Q: The target is the bacillithiol system redox-active protein YtxJ from Chitinophagaceae: MLNWISLTEIDELIRIKEKSFQKPQVLFKHSTRCGTSSLVLNRLERAKEIPEADFYFVDLIRYRNVSNKIADLFNVYHESPQVLLIKNGKCYYEESHLGIDMHELNDQIALLN

The starting design is an 84-residue minibinder: QTLIERLVEALRALAEAAGEAAEEELEAEQEAKGKGKTKKAKKRREFLRDREFKRVYGRGLVKLARFFERRGQLREFKRYVASQ

The predicted pose of the binder on its target:
């Protein structure tokens, strides 16, 4: 079972960037206004194999400032829903919408270990 | 030059070409609307190029990892990728 860490403050992103030098950090951006986002969330939570990484959940409706900072800090184009894989301070992999897939995410994380 | 080096370099070139193609397509769209010279439009083209590069390159690396795993060369492959 995934243990989501709720990401609600911009300051947490600096700590996440620092932690990414030791352990992969996964950011999942979710919108309650998007049916695709709910479908993707369900698929992620049903995954049988959970990779060795910290998983963060961003509520895009409530915490737009955090979402904007993610795009700026990691130089990525904002999408909803969107997953970002952060390692060594950089975004190595991102995917959005129905392309988000736990198997692909696992493969990308395994590449980094 | 090893097979690992050749295939990763080829994948990188392919990912760069994909990013450039996406950027050119967006630029043409923006210019048709008279918006292509703004700082915002240039920034968006840059983001699209980078996103497309990362997606093609990242997906390709996973496929190459599977290929080299079947050849018994996964550790060598990962070491090379990490050195880049």

How does it sit on the target?

A: All structures and outcomes here are computed, and none has been tested experimentally. The binder docks mainly through its second helix. Its Arg44 and Phe47 meet the target loop around Tyr77, while Arg51, Arg55 and Arg59 pair with glutamates in that loop and a nearby strand. Gly58, Val62 and Arg66 face the target helix bearing Asp107 and Gln108, and Lys78, from the binder's third helix, reaches Ala110 and Leu111. This design is the first template, the best so far, on which each candidate is built and against which it is judged.

Q: How does R66Q bind compared with the template?

A: About equally well, by prediction, so the template stays. Binder Arg66 forms a salt bridge with target Asp107, whereas neutral glutamine makes no lasting contact. Binder Arg59 gains a bridge to target Glu104, which may offset the loss.

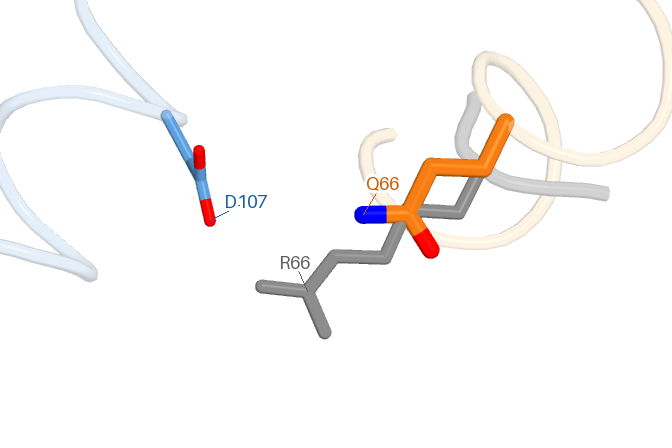
R66Q near target Asp107, with the old side chain gray, the new one orange and target residues blue. In every panel, a dashed line is a polar contact in that particular model; the discussion ignores those that don't recur across predictions.

Q: True or false: R51Q strengthens binding.

A: False; predicted binding gets weaker, and the mutation is dropped. Binder Arg51 pairs with target Glu79 and rests against Glu94. The glutamine candidate cannot be placed reliably, suggesting that this template relies on the charge pair.

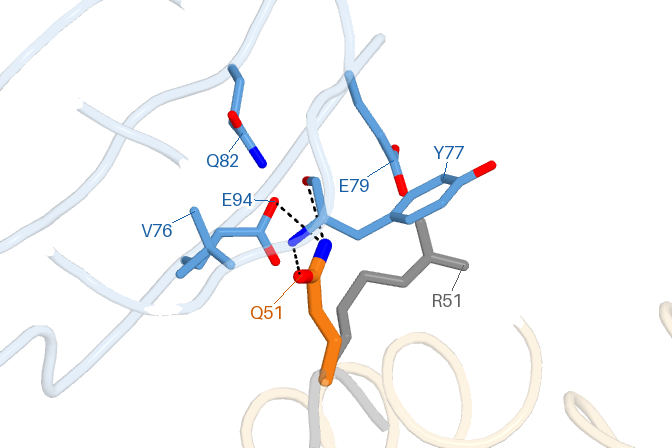
R51Q with target Tyr77, Glu79 and Glu94.

Q: What is the impact of R59H?

A: Computed binding strength decreases, so Arg59 stays. This binder arginine, on the second helix, forms a salt bridge with target Glu95. Histidine is shorter and mostly uncharged, so it probably cannot replace that link, and its candidate's docking is uncertain.

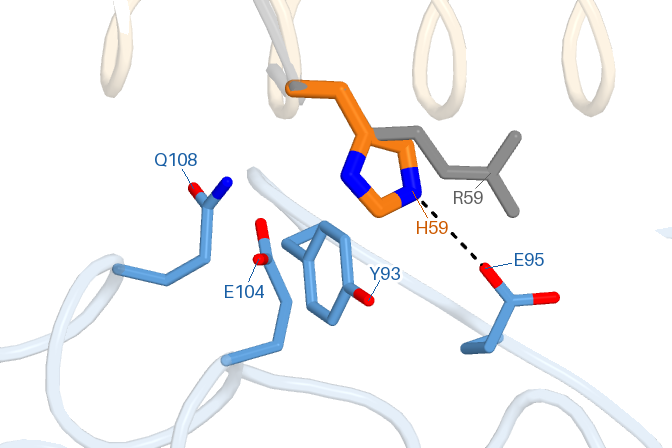
R59H with target Glu95 and Glu104.

Q: How does F77Q alter the interaction?

A: The modelled interaction is greatly diminished, and the template is unchanged. Phe77, on the binder's third helix, only grazes target Leu111, too little to explain the drop or the lack of a dependable pose. The ring may support the binder's own fold.

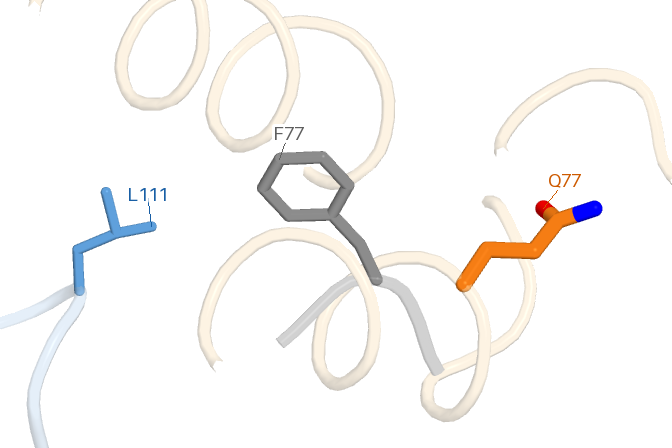
F77Q near target Leu111, with the candidate laid onto the template's pose.

Q: Is R51Y a stronger binder than the template?

A: No, it is predicted to be far weaker and is set aside. The salt bridge from binder Arg51 to target Glu79 is forfeited, and no clear binding mode emerges. A rigid, bulky ring may fit poorly between Glu79 and Glu94.

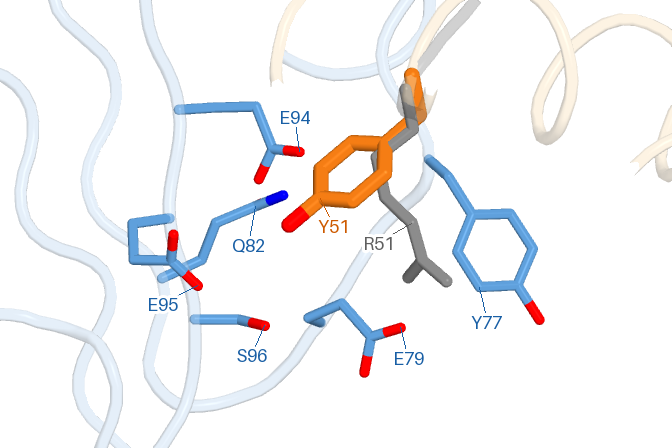
R51Y among target Tyr77, Glu79 and Glu94, overlaid on the template's pose.

Q: Describe how G58R binds relative to the template.

A: It is expected to bind more tightly and becomes the template. Binder Gly58 offers only a backbone hydrogen bond to target Gln108. Arginine keeps it, lies against Tyr92 and Tyr93 on the target strand, and hydrogen-bonds to Tyr92. The long side chain seems to fill space that glycine leaves empty, and arginine also generally suits a helix better.

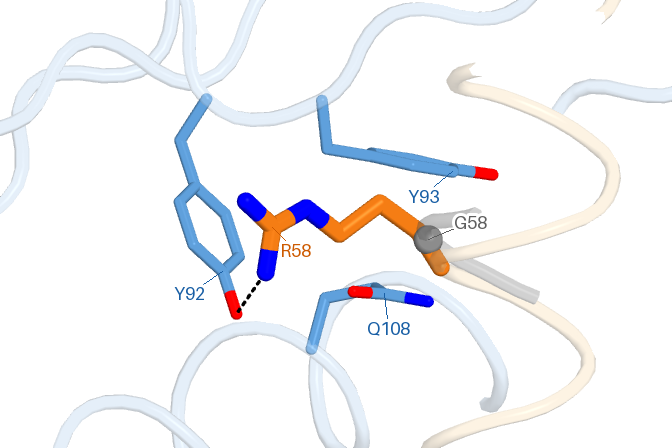
G58R with target Tyr92, Tyr93 and Gln108.

Q: True or false: R55A improves binding.

A: False; predicted binding is much weaker, so Arg55 remains. From the binder's second helix, it forms salt bridges with target Glu94 and Glu95, leans on Glu95 and hydrogen-bonds to Ser96. Alanine's methyl group can make none of those polar links, and the candidate has no trustworthy placement.

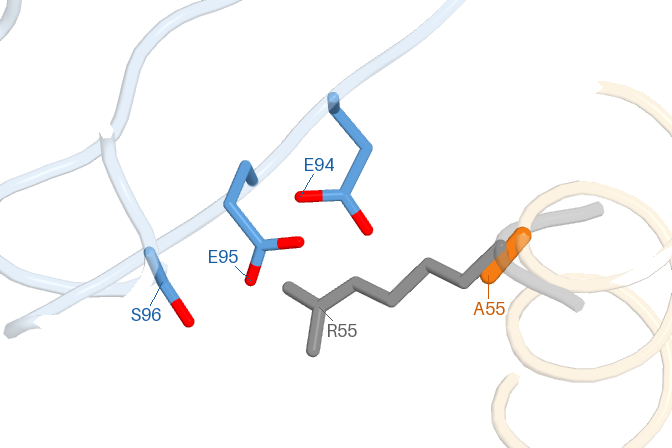
R55A with target Glu94, Glu95 and Ser96.

Q: What does K54I do to binding strength?

A: It falls sharply in the prediction, and the mutation is discarded. Binder Lys54 donates a hydrogen bond to the backbone of target Cys91. Isoleucine's side chain has no donor, and its branched shape is less suited to a helix. Either could contribute to the unresolved docking.

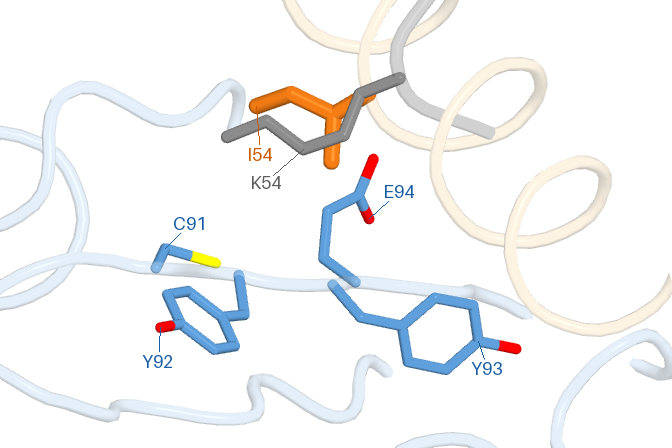
K54I beside the target strand from Cys91 to Glu94.

Q: How does R55M change the interaction?

A: The computed interaction is greatly diminished, and the template stands. Methionine restores much of the length of binder Arg55 without its bonds to target Glu94, Glu95 and Ser96, and the pose is again uncertain. Reach alone appears insufficient on this acidic patch.

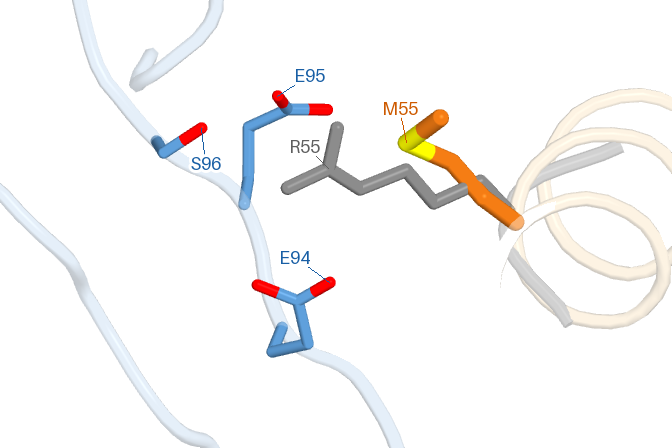
R55M with target Glu94, Glu95 and Ser96.

Q: Does F47R bind more strongly than the template?

A: Yes, far more strongly by prediction, and it is the new template. Binder Phe47 simply rests on target Asn75. Arginine forms a salt bridge with Asp72, hydrogen-bonds to Asn75 and the Ala71 backbone, and lies along Asn75, Val76 and Tyr77. Its charged tip apparently uses polar partners that a phenyl ring cannot. Binder Leu48 and Arg51 also settle against target Tyr77, and Arg51 against Glu79, although Arg55 loses its bridge to Glu94.

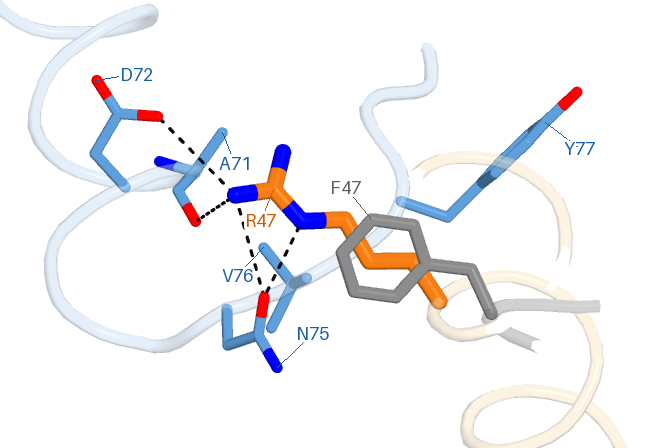
F47R with target Ala71, Asp72, Asn75, Val76 and Tyr77.

Q: How does R55N compare with the template?

A: Its predicted binding is much weaker, so it is not kept. Binder Arg55 still pairs with target Glu95 in this template, while the short, neutral asparagine yields no convincing complex. Together with alanine and methionine, this suggests that the site needs both reach and positive charge.

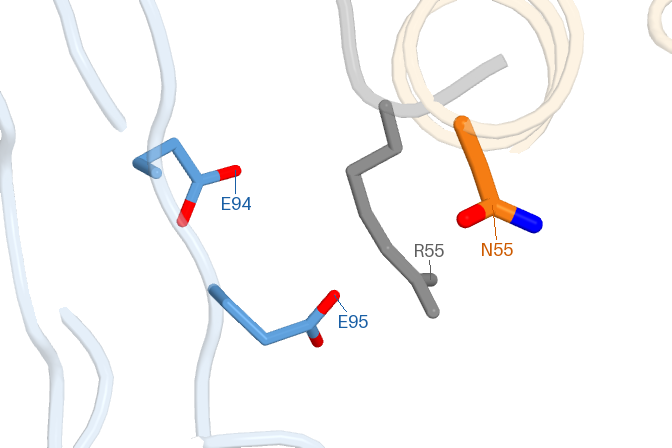
R55N with target Glu94 and Glu95.

Q: True or false: R51Q strengthens binding on the present template.

A: True, predicted binding improves, and the mutation is carried forward. Binder Arg51 bridges to target Glu79 and touches Tyr77 and Glu94. Glutamine still touches both, and hydrogen-bonds to Glu79 and the Tyr77 backbone. Binder Arg55 regains its bridge to target Glu94, while Lys54 loses its contacts with Glu94 and Arg58 loses a hydrogen bond to Tyr92.

The same mutation was unfavorable before G58R and F47R. Perhaps the added arginines now hold the helix well enough to make the charge at 51 dispensable, though no candidate shows which one matters.

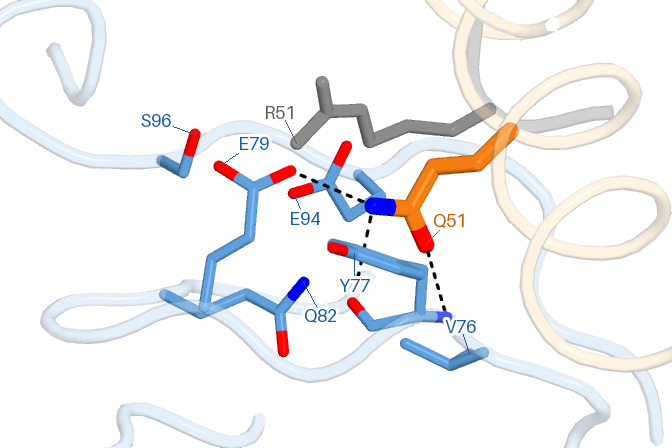
R51Q with target Tyr77, Glu79 and Glu94.

Q: Identify the impact of V62K.

A: Modelled binding strength decreases steeply, so Val62 is retained. This binder valine nestles against Asp107 and Gln108 on the target helix. Lysine might seem a match for the aspartate, but its candidate finds no reliable pose, possibly because the spot is too snug for a long, charged side chain.

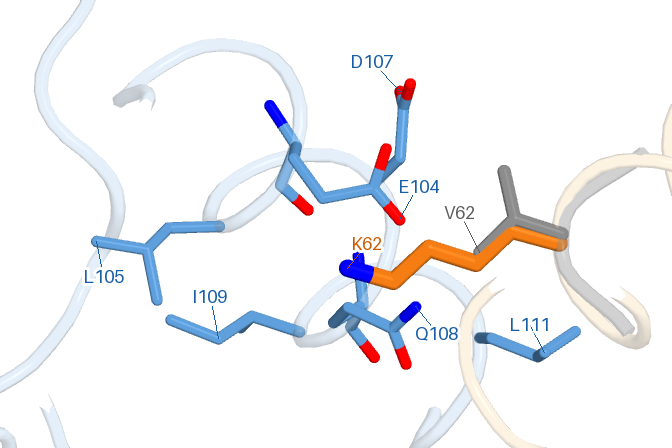
V62K near target Asp107 and Gln108, superimposed on the template's pose.

Q: How does L61M affect the interaction?

A: It is predicted to be greatly diminished, and the template holds. Leu61, on the binder's second helix, only brushes target Leu111, yet methionine leaves the docking in doubt. That contact does not explain the result; leucine's shape may matter for packing within the binder.

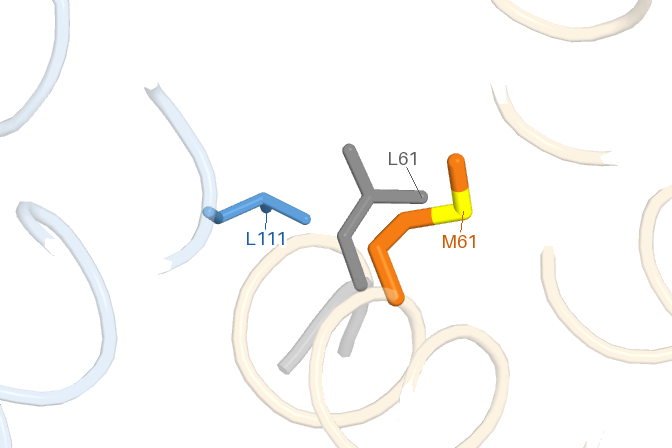
L61M near target Leu111.

Q: Is L26I stronger than the template?

A: No, it is computed to be weaker and is dropped. Leu26, on the binder's first helix, hardly reaches target Tyr77, whereas isoleucine packs against it. The added contact does not account for the decline, which might reflect isoleucine's lower preference for helices.

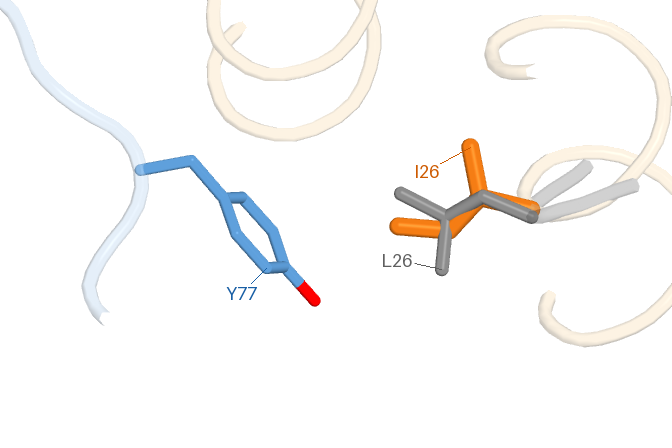
L26I near target Tyr77.

Q: Describe how L61K binds compared with the template.

A: Far more weakly, by prediction, so Leu61 stays. Lysine puts a charge where the binder's leucine lightly meets target Leu111, and no well-defined complex results. Since uncharged methionine also fares badly, losing leucine's particular fit is the likelier shared cause.

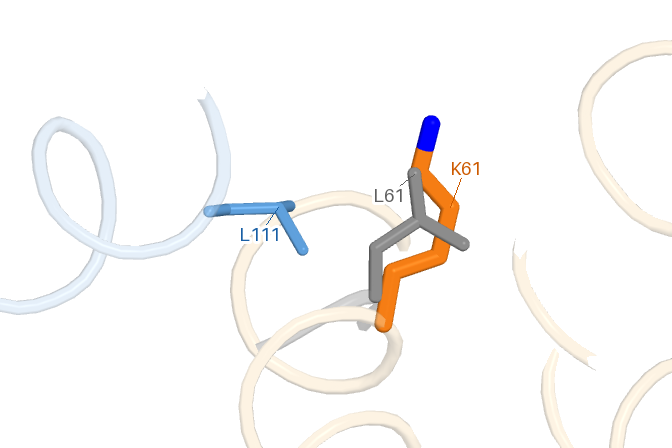
L61K near target Leu111.

Q: True or false: R59Y strengthens binding.

A: False; expected binding is much weaker, and the template is kept. Tyrosine preserves the contact of binder Arg59 with target Glu104 but loses the salt bridge to Glu95. Binder Leu61 moves against target Leu111, while Arg58 comes away from Tyr93. As with histidine, a ring seems a poor substitute for the charge pair.

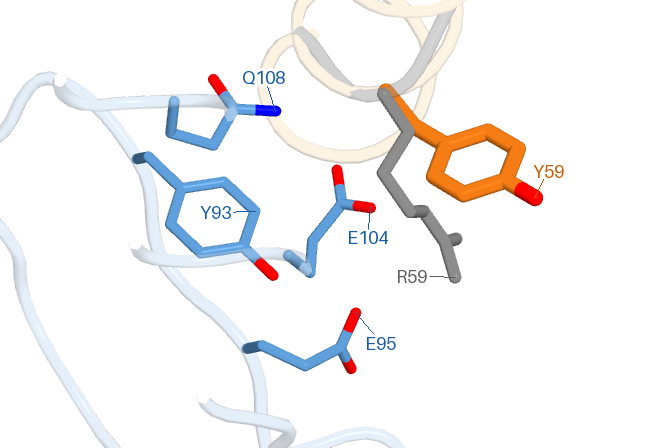
R59Y with target Tyr93, Glu95 and Glu104.

Q: Which design is best overall?

A: The one carrying F47R/R51Q/G58R, which has a confidently modelled interface and is predicted to bind far better than the start: QTLIERLVEALRALAEAAGEAAEEELEAEQEAKGKGKTKKAKKRRERLRDQEFKRVYRRGLVKLARFFERRGQLREFKRYVASQ

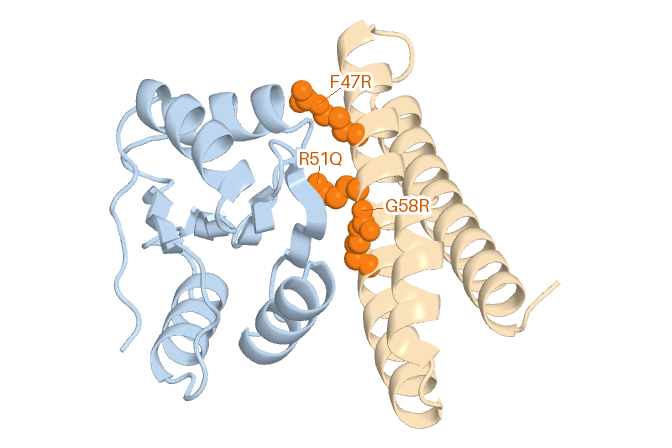
The whole final complex, with the target pale blue, the binder pale orange and side chains that differ from the start as orange spheres.

Q: What does this target want from a binder?

A: The predictions favor a helix presenting long, positive side chains to an acidic, tyrosine-bearing surface. Binder Arg47 engages target Asp72 and the adjoining loop, Arg55 reaches Glu79, Glu94 and Glu95, Arg59 pairs with Glu95, and Arg58 lies on Tyr92 and Tyr93. Binder Lys54 supplies a hydrogen bond to the target backbone at Cys91. At binder position 51, glutamine is favored once Arg47 and Arg58 are present, and arginine on the starting design. Binder Arg44 and Lys78 flank the interface but are untested, while Arg66 appears replaceable.

More positive charge does not help everywhere: the models prefer compact valine at binder position 62 and leucine at 61. They argue against neutral replacements at 54, 55 and 59, tyrosine at 51, and casual changes to the binder's Leu26, Leu61 and Phe77, which appear to matter despite scarcely meeting the target.